This site asks a binder to satisfy two kinds of chemistry at once. One part is a greasy, protruding loop rich in methionine, proline and phenylalanine. The other is a strand edge and helix where nonpolar side chains sit among several arginines. A partner must cover the grease, answer the positive charge and pair with exposed backbone.

The target is a FeoA family protein from Synergistales, and the binder is a 93-residue minibinder. Every structure and every binding outcome below is computed; none is measured.

Target sequence: MKKVHVYNLKDLQNGVTAQIVQMPSGECRCRLEALGLREGKIIEKVSGMPFHGPITIIVDGRQIAIGWRISSRVIVKPLREFGHGA

Starting binder sequence: SKKKVIKLYKKVGKELKKSPLLSEENKERLYKMLKASVKVLKEKGNKKLAKIFKKQAKEFKKILENGVKFENKDGLIEMWENNYKTVLEVLKN

Modelled complex:
């Protein structure tokens, strides 16, 4: 039985699909919502730039880049269907 | 060289603070800055950081080629500040 863990978006592995469980508050929330992010939304982490560079995700079929600090304030839950125990 | 990479960082920093990001000229200069950083880090023998900056350059190029939208310019400024500080530290040694 797998335990589902939550991560800061910045720490999600590339290629992983996850659900947003917590958005930041304040002005950065408004900017992220304008790009289609909100609690419940499914996203895929495409890539991250190492050394605190922006990360890239897919949301609603669109690629967007999010700053490293703001990505640390978005909490996600991987949709790991890795019953890879097959 | 040391002087060339510092000049690129200063110019890119001014561009990030003054104008909208992602003009063709700004994109090329920022990419050039990242590549110059890799060269200097290799010359100083810091292969680990050079590989990190090389990956940054590759990812930045993909972002630009794919027309990826940024939430704002703050993320690029964050990267620029961290990279500049790191390059300056390496150049001191």
């Amino acid at each position: 039985m797998k335990k589902v863990h939550v991560y800061n978006l910045k720490d999600l592995q590339n290629g992983v699909t996850a659900q947003i469980v917590q958005m930041p508050s304040g002005e950065c929330r408004c900017r992220l919502e304008a790009l289609g992010l909100r609690e419940g939304k499914i996203i895929e982490k495409v890539s991250g730039m190492p050394f605190h560079g922006p990360i890239t995700i897919i949301v609603d079929g669109r690629q967007i880049a999010i700053g490293w600090r703001i990505s640390s304030r978005v909490i996600v839950k991987p949709l790991r269907e890795f019953g890879h125990g097959a | 060289s040391k002087k060339k990479v510092i000049k690129l960082y200063k110019k890119v920093g001014k561009e990030l603070k003054k104008s909208p990001l992602l003009s063709e000229e700004n994109k090329e200069r920022l990419y050039k800055m990242l590549k110059a950083s890799v060269k200097v880090l290799k010359e100083k023998g810091n292969k680990k950081l050079a590989k990190i900056f090389k990956k940054q350059a590759k990812e930045f190029k993909k972002i630009l080629e794919n027309g990826v939208k940024f939430e704002n310019k703050d993320g690029l400024i964050e990267m620029w500040e961290n990279n500049y500080k790191t390059v300056l530290e390496v150049l001191k040694n």

In the starting model, binder helix 3 lies over target Met49, Pro50 and Phe51. The binder loop at residues 68 to 72 runs along the target strand at Ala65, and helix 4 reaches Trp68 and Arg69. Each trial changes the parent sequence, meaning the best design so far.

## Trial 1: I52E

Binder Ile52, in helix 3, touches target Pro50 and Phe51. The replacement puts a negative charge there.

One would expect the I52E variant, compared with the parent sequence, to bind the target more tightly. It becomes the new parent. Glu52 keeps Phe51 but leaves Pro50, while binder Leu49 and Gln56 now reach Phe51. Other contacts with Met49 disappear, so the contacts do not clearly explain the gain.

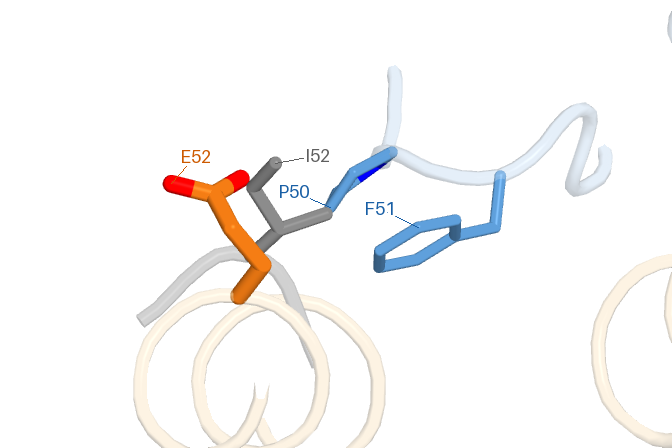
I52E in close-up, with the old side chain gray, the new one orange and target Pro50 and Phe51 blue. These views use one predicted model apiece and draw its polar contacts as dashes; the discussion ignores those that don't recur across predictions.

## Trial 2: F70E

Binder Phe70, in the loop, rests against target Pro54 and Ala65, both nonpolar. The replacement swaps its aromatic ring for a charged chain.

The sequence containing F70E is predicted to bind the target far more loosely, and the parent sequence stays. The model finds no dependable placement for the variant. A likely reason is that a charge is poorly suited to these nonpolar neighbors.

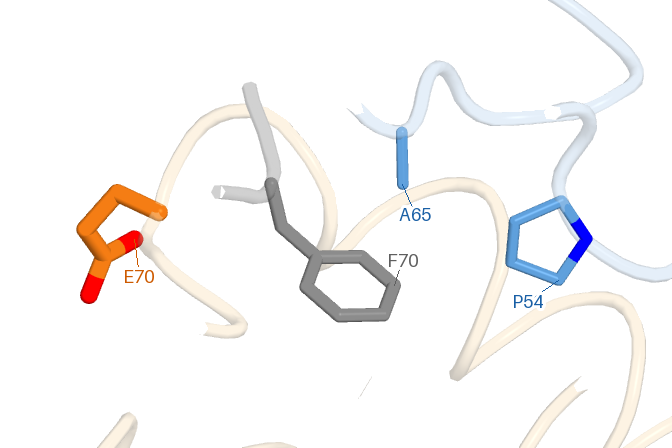
F70E, laid onto the earlier design's pose, beside target Pro54 and Ala65.

## Trial 3: F53E + E71N + E78V + N82Y

Four binder residues change. Phe53 touches target Phe51. Glu71 touches Leu32, Ile66 and Ile70, its backbone pairs with that of Ala65, and its side chain hydrogen-bonds to the backbone of Gly67. The side chain of Glu78 bonds to the backbone of Trp68 and Arg69, and that of Asn82 to the backbone of Phe51.

Substitution set F53E + E71N + E78V + N82Y, standing against the parent sequence: predicted to underperform it by a wide margin. The parent is kept. No trustworthy pose emerges, so there are no new contacts to read. Valine cannot replace the polar bonds of Glu78, which may contribute, but the four effects cannot be separated.

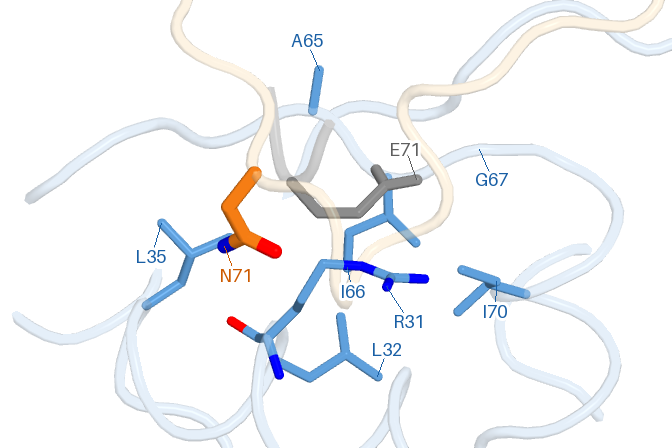
E71N, laid onto the earlier design's pose, near target Arg31, Leu32, Leu35, Ala65, Ile66, Gly67 and Ile70.

## Trial 4: Q56A + G67K + K69I + G75V

Binder Gln56 touches target Met49, Pro50 and Phe51, and its side chain bonds to the backbone of Pro50. Gly67 has no steady contact. Lys69 pairs with Ala65 through its backbone, and Gly75 only grazes Pro54 and Gly67.

One would expect the Q56A + G67K + K69I + G75V variant, compared with the parent sequence, to bind the target more tightly. All four replacements carry forward. Ala56 keeps only Pro50, and Lys67 has a marginal contact with Gln63. Ile69 touches Arg62 and pairs by backbone with Gln63 and Ala65. Val75 now meets Pro54, Ile66 and Gly67. That added nonpolar contact may help, though the set is not dissected here.

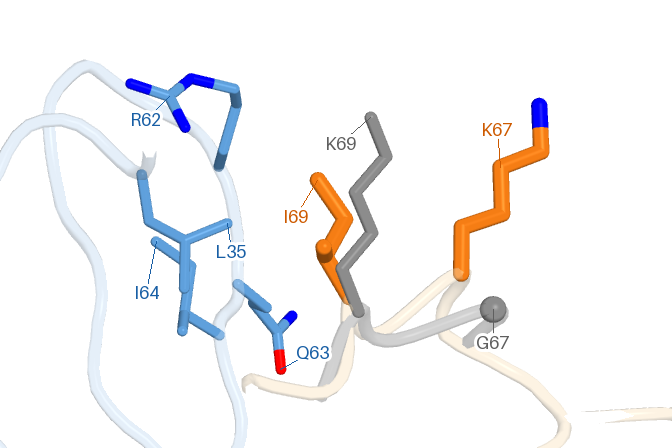
K69I and G67K near target Leu35, Arg62, Gln63 and Ile64.

## Trial 5: E59R + F70Y

Binder Glu59, in helix 3, touches target Met49. Phe70 touches Ala65. One replacement reverses a charge, and the other adds a hydroxyl to a ring.

The sequence containing E59R + F70Y is predicted to bind the target more loosely, so the parent sequence stands. Arg59 keeps Met49 and its side chain gains a bond to the backbone of Gly48. Tyr70 keeps Ala65, while Val68 loses Thr56. These contacts do not explain the decline.

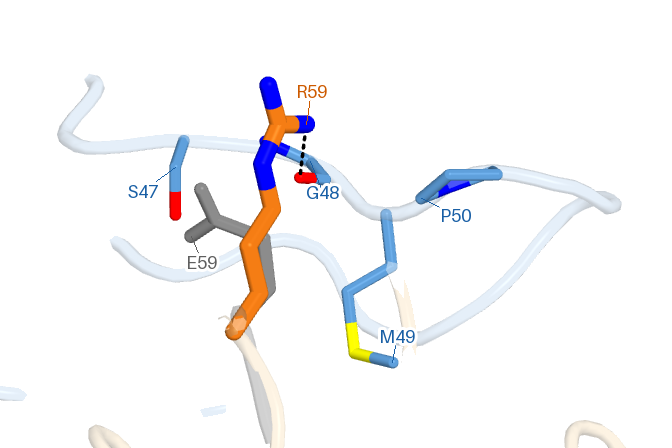
E59R near target Ser47, Gly48, Met49 and Pro50.

## Trial 6: F60I + E78S

Binder Phe60 covers target Met49. Glu78, in helix 4, touches Gly67, Trp68 and Arg69, and its side chain bonds to the backbone of the last two.

Substitution set F60I + E78S, standing against the parent sequence: expected to fall far short of it. The parent is unchanged. The model gives no reliable arrangement. Serine is shorter and uncharged, so it probably makes a poorer partner for Arg69; the share due to F60I is unknown.

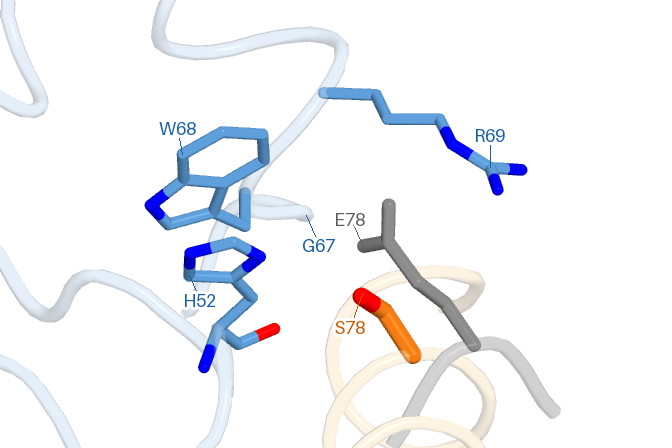
E78S, laid onto the earlier design's pose, near target His52, Gly67, Trp68 and Arg69.

## Trial 7: V68A + V75D

Binder Val68 touches target Thr56, Gln63, Ile64 and Ala65. Val75 touches Pro54, Ile66 and Gly67.

One would expect the V68A + V75D variant, compared with the parent sequence, to bind the target far more weakly. Neither replacement is kept. Ala68 retains only Gln63. Asp75 bonds through its side chain to the backbone of Gly67 but leaves Pro54 and Ile66. Lost nonpolar contact at both positions is a plausible cause.

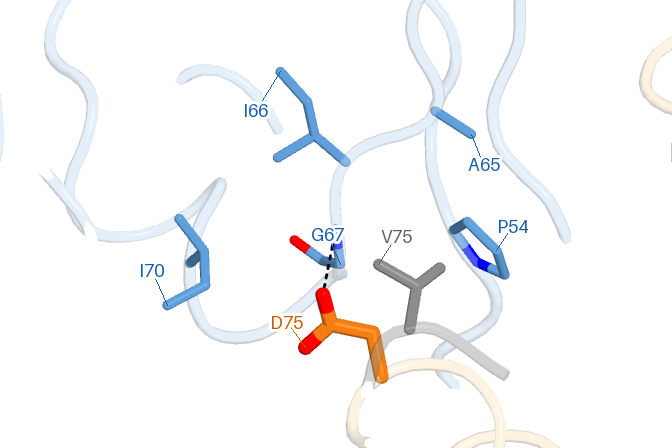
V75D near target Pro54, Ala65, Ile66, Gly67 and Ile70.

## Trial 8: A56H + E71L + N72E + M79I

Binder Ala56 touches target Pro50, and Met79 touches Met49 and Pro54. Asn72 lies against Arg31. Glu71 forms a salt bridge with Arg31, touches Leu32, Leu35 and Ile70, and keeps its bonds to Ala65 and Gly67.

The sequence containing A56H + E71L + N72E + M79I is predicted to bind the target much more loosely, leaving the parent sequence in place. No pose can be trusted. Leucine at 71 gives up the charge that answers Arg31, a possible factor among four.

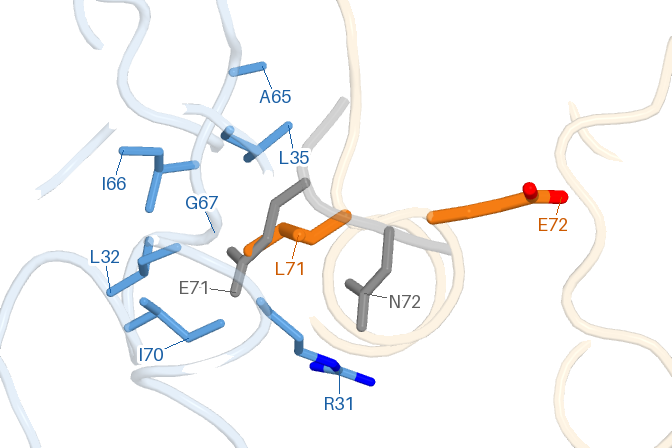
E71L and N72E near target Arg31, Leu32, Leu35, Ala65, Ile66, Gly67 and Ile70.

## Trial 9: V75A

This single replacement trims binder Val75, which touches target Pro54, Ile66 and Gly67.

Substitution set V75A, standing against the parent sequence: predicted to underperform it. Val75 remains. Ala75 merely skims the same three residues. Nearby, Ile69 loses Arg62 and Glu78 loses Trp68, although Phe70 regains Pro54. The smaller side chain probably fills the space less well.

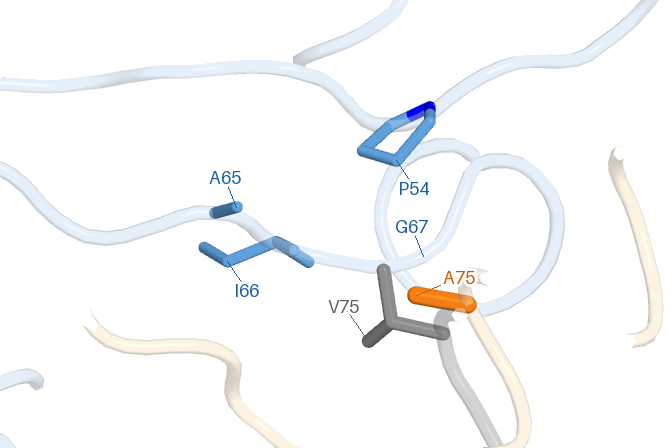
V75A near target Pro54, Ala65, Ile66 and Gly67.

## Trial 10: A56P

Binder Ala56, within helix 3, touches target Pro50. Proline takes its place.

One would expect the A56P variant, compared with the parent sequence, to bind the target far more weakly. Ala56 stays. The model offers no credible pose. Proline tends to disrupt helices, so the likely damage is to the shape of helix 3 itself.

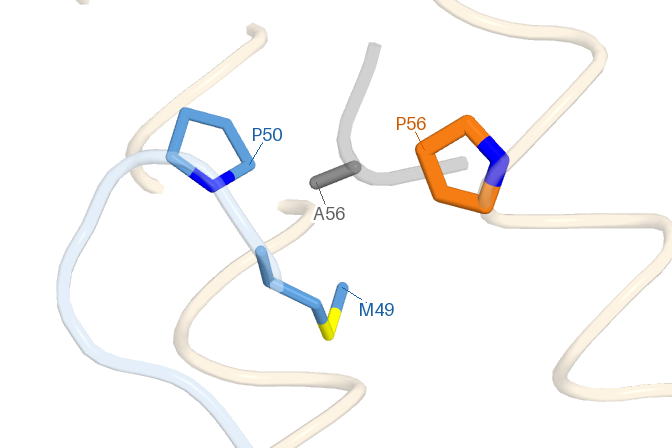
A56P near target Met49 and Pro50.

## Trial 11: E52D + F53S + E59W + E78Q

Binder Glu52 and Phe53 both touch target Phe51, and Glu59 touches Met49. Glu78 touches Gly67, Trp68 and Arg69, with side-chain bonds to the backbone of the last two.

The sequence containing E52D + F53S + E59W + E78Q is predicted to bind the target far more loosely, and the parent sequence persists. Asp52 touches Pro50 and Phe51, and Trp59 adds Pro54 to Met49. Ser53 has little hold on Phe51, and Gln78 has no steady contact at all. Losing the charge at 78 may matter, but the set cannot be untangled.

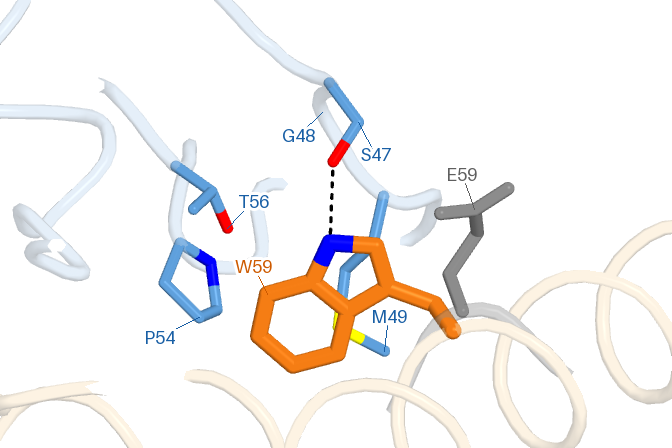
E59W near target Ser47, Gly48, Met49, Pro54 and Thr56.

## Trial 12: N72R

Binder Asn72, in the loop, touches target Arg31. The replacement is another arginine.

Substitution set N72R, standing against the parent sequence: expected to underperform it severely. Asn72 is retained. Arg72 sits close to Arg31, and Glu78 loses its contact with Trp68 and its bonds to the backbone of Trp68 and Arg69. Repulsion between like charges is the probable reason.

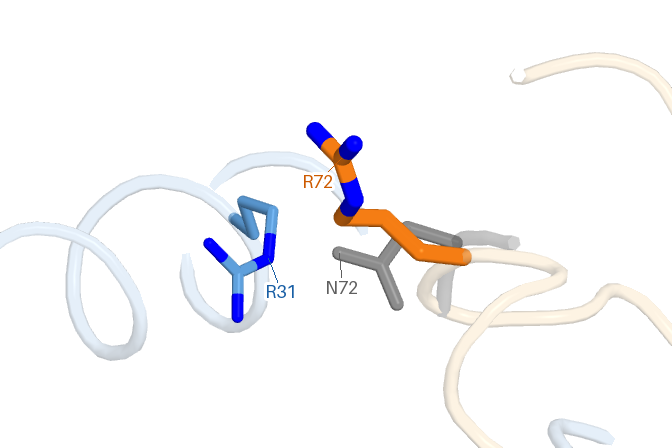
N72R near target Arg31.

## Trial 13: K55L + V75T

Binder Lys55 touches target Pro50. Val75 touches Pro54, Ile66 and Gly67.

One would expect the K55L + V75T variant, compared with the parent sequence, to bind the target about as tightly. The parent sequence is not replaced. Leu55 still touches Pro50. Thr75 keeps Pro54 and Gly67 and adds a side-chain bond to the backbone of Gly67, but loses Ile66. Threonine is close to valine in size, which may limit the cost, though two opposing effects could also cancel.

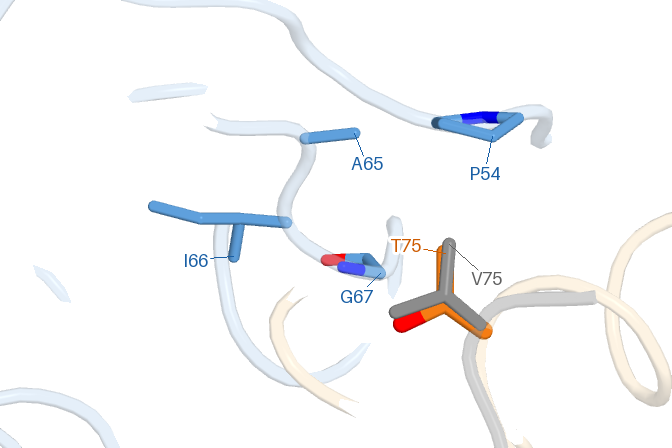
V75T near target Pro54, Ala65, Ile66 and Gly67.

## Trial 14: E59I + T86V

Binder Glu59 touches target Met49, and Thr86, in helix 4, touches Phe51. Both replacements are nonpolar.

The sequence containing E59I + T86V is predicted to bind the target more tightly, and it becomes the parent sequence. Ile59 still touches Met49 and Val86 still touches Phe51. The partners are the same, but nonpolar side chains probably suit them better. The two contributions are not separated.

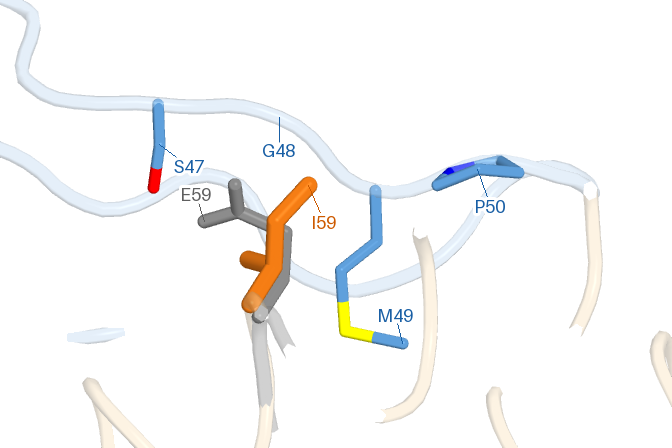
E59I near target Ser47, Gly48, Met49 and Pro50.

## Trial 15: E24Q + N72D

Binder Glu24, in helix 2, has no steady target contact. Asn72 touches target Arg31.

Substitution set E24Q + N72D, standing against the parent sequence: predicted to match it. The parent stays as it is. Gln24 also lacks a steady contact, while Asp72 forms a salt bridge with Arg31. Glu71 can already answer that arginine, so a second negative charge may add little.

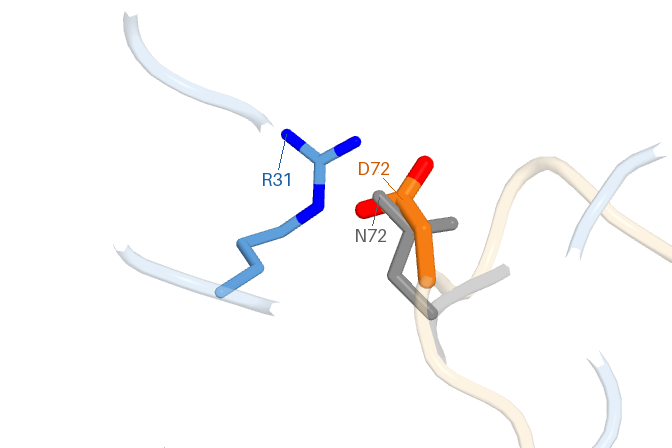
N72D near target Arg31.

## Trial 16: E52I + V68D + N72Y + E78Y

Binder Glu52 touches target Phe51, Val68 touches Thr56, Gln63, Ile64 and Ala65, and Asn72 touches Arg31. Glu78 forms a salt bridge with Arg69, and its side chain bonds to the backbone of Trp68 and Arg69.

One would expect the E52I + V68D + N72Y + E78Y variant, compared with the parent sequence, to bind the target far more weakly. None of the four is adopted. The modelled complex has no dependable pose. Tyrosine at 78 cannot supply the negative charge facing Arg69, a likely but unisolated part of the loss.

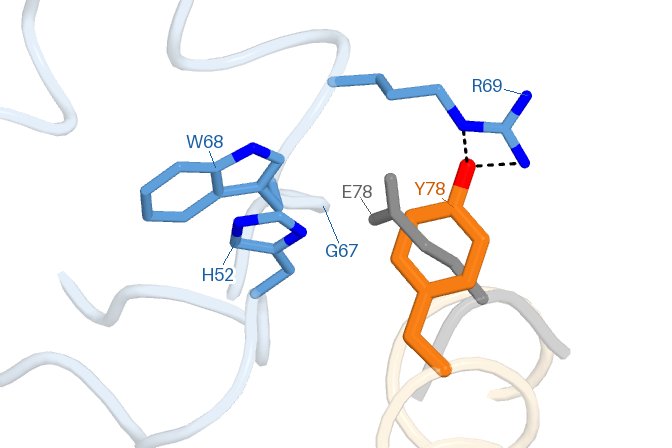
E78Y near target His52, Gly67, Trp68 and Arg69.

## Trial 17: I59E + V75G

Binder Ile59 touches target Met49. Val75 touches Pro54, Ile66 and Gly67.

The sequence containing I59E + V75G is predicted to bind the target more loosely, so the parent sequence remains. Glu59 still touches Met49, but Gly75 has only faint contact with Pro54 and Gly67. Glycine has no side chain to fill the gap, and a charge beside Met49 may add to the cost.

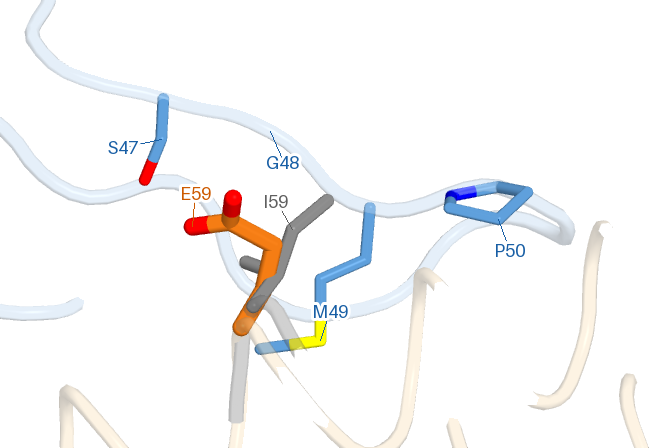
I59E near target Ser47, Gly48, Met49 and Pro50.

## The best design

The best design is the one from trial 14. It carries I52E, Q56A, E59I, G67K, K69I, G75V and T86V, and is predicted to bind far more tightly than the starting sequence.

Final binder sequence: SKKKVIKLYKKVGKELKKSPLLSEENKERLYKMLKASVKVLKEKGNKKLAKEFKKAAKIFKKILENKVIFENKDVLIEMWENNYKVVLEVLKN

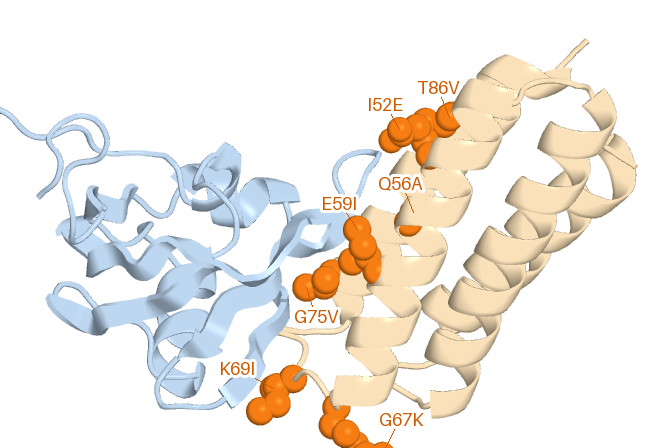
The whole final complex, with the target pale blue, the binder pale orange and the side chains that differ from the start as orange spheres.

## What this target wants from a binder

The predictions favor nonpolar side chains over the greasy loop: Phe53 and Val86 against target Phe51, and Ile59 and Phe60 against Met49. Position 56 favors something small, and proline there is strongly disfavored. Glu52 is favored for reasons the contacts leave open.

Along the strand, the predictions favor Phe70 and disfavor a charge in its place. Val68 looks useful, though it is only ever changed in company. Backbone pairing with Ala65, through binder residues 69 and 71, recurs in the better designs. Position 75 favors a side chain of valine's size: alanine alone is worse, glycine and aspartate fare badly in pairs, and threonine is tolerated in one.

Near the arginines, the predictions favor glutamate at 71 and 78. Every set that removes either one does far worse, although neither is tested alone. Position 72 accepts asparagine, and aspartate in a pair, but a positive charge facing Arg31 is the clearest thing to avoid.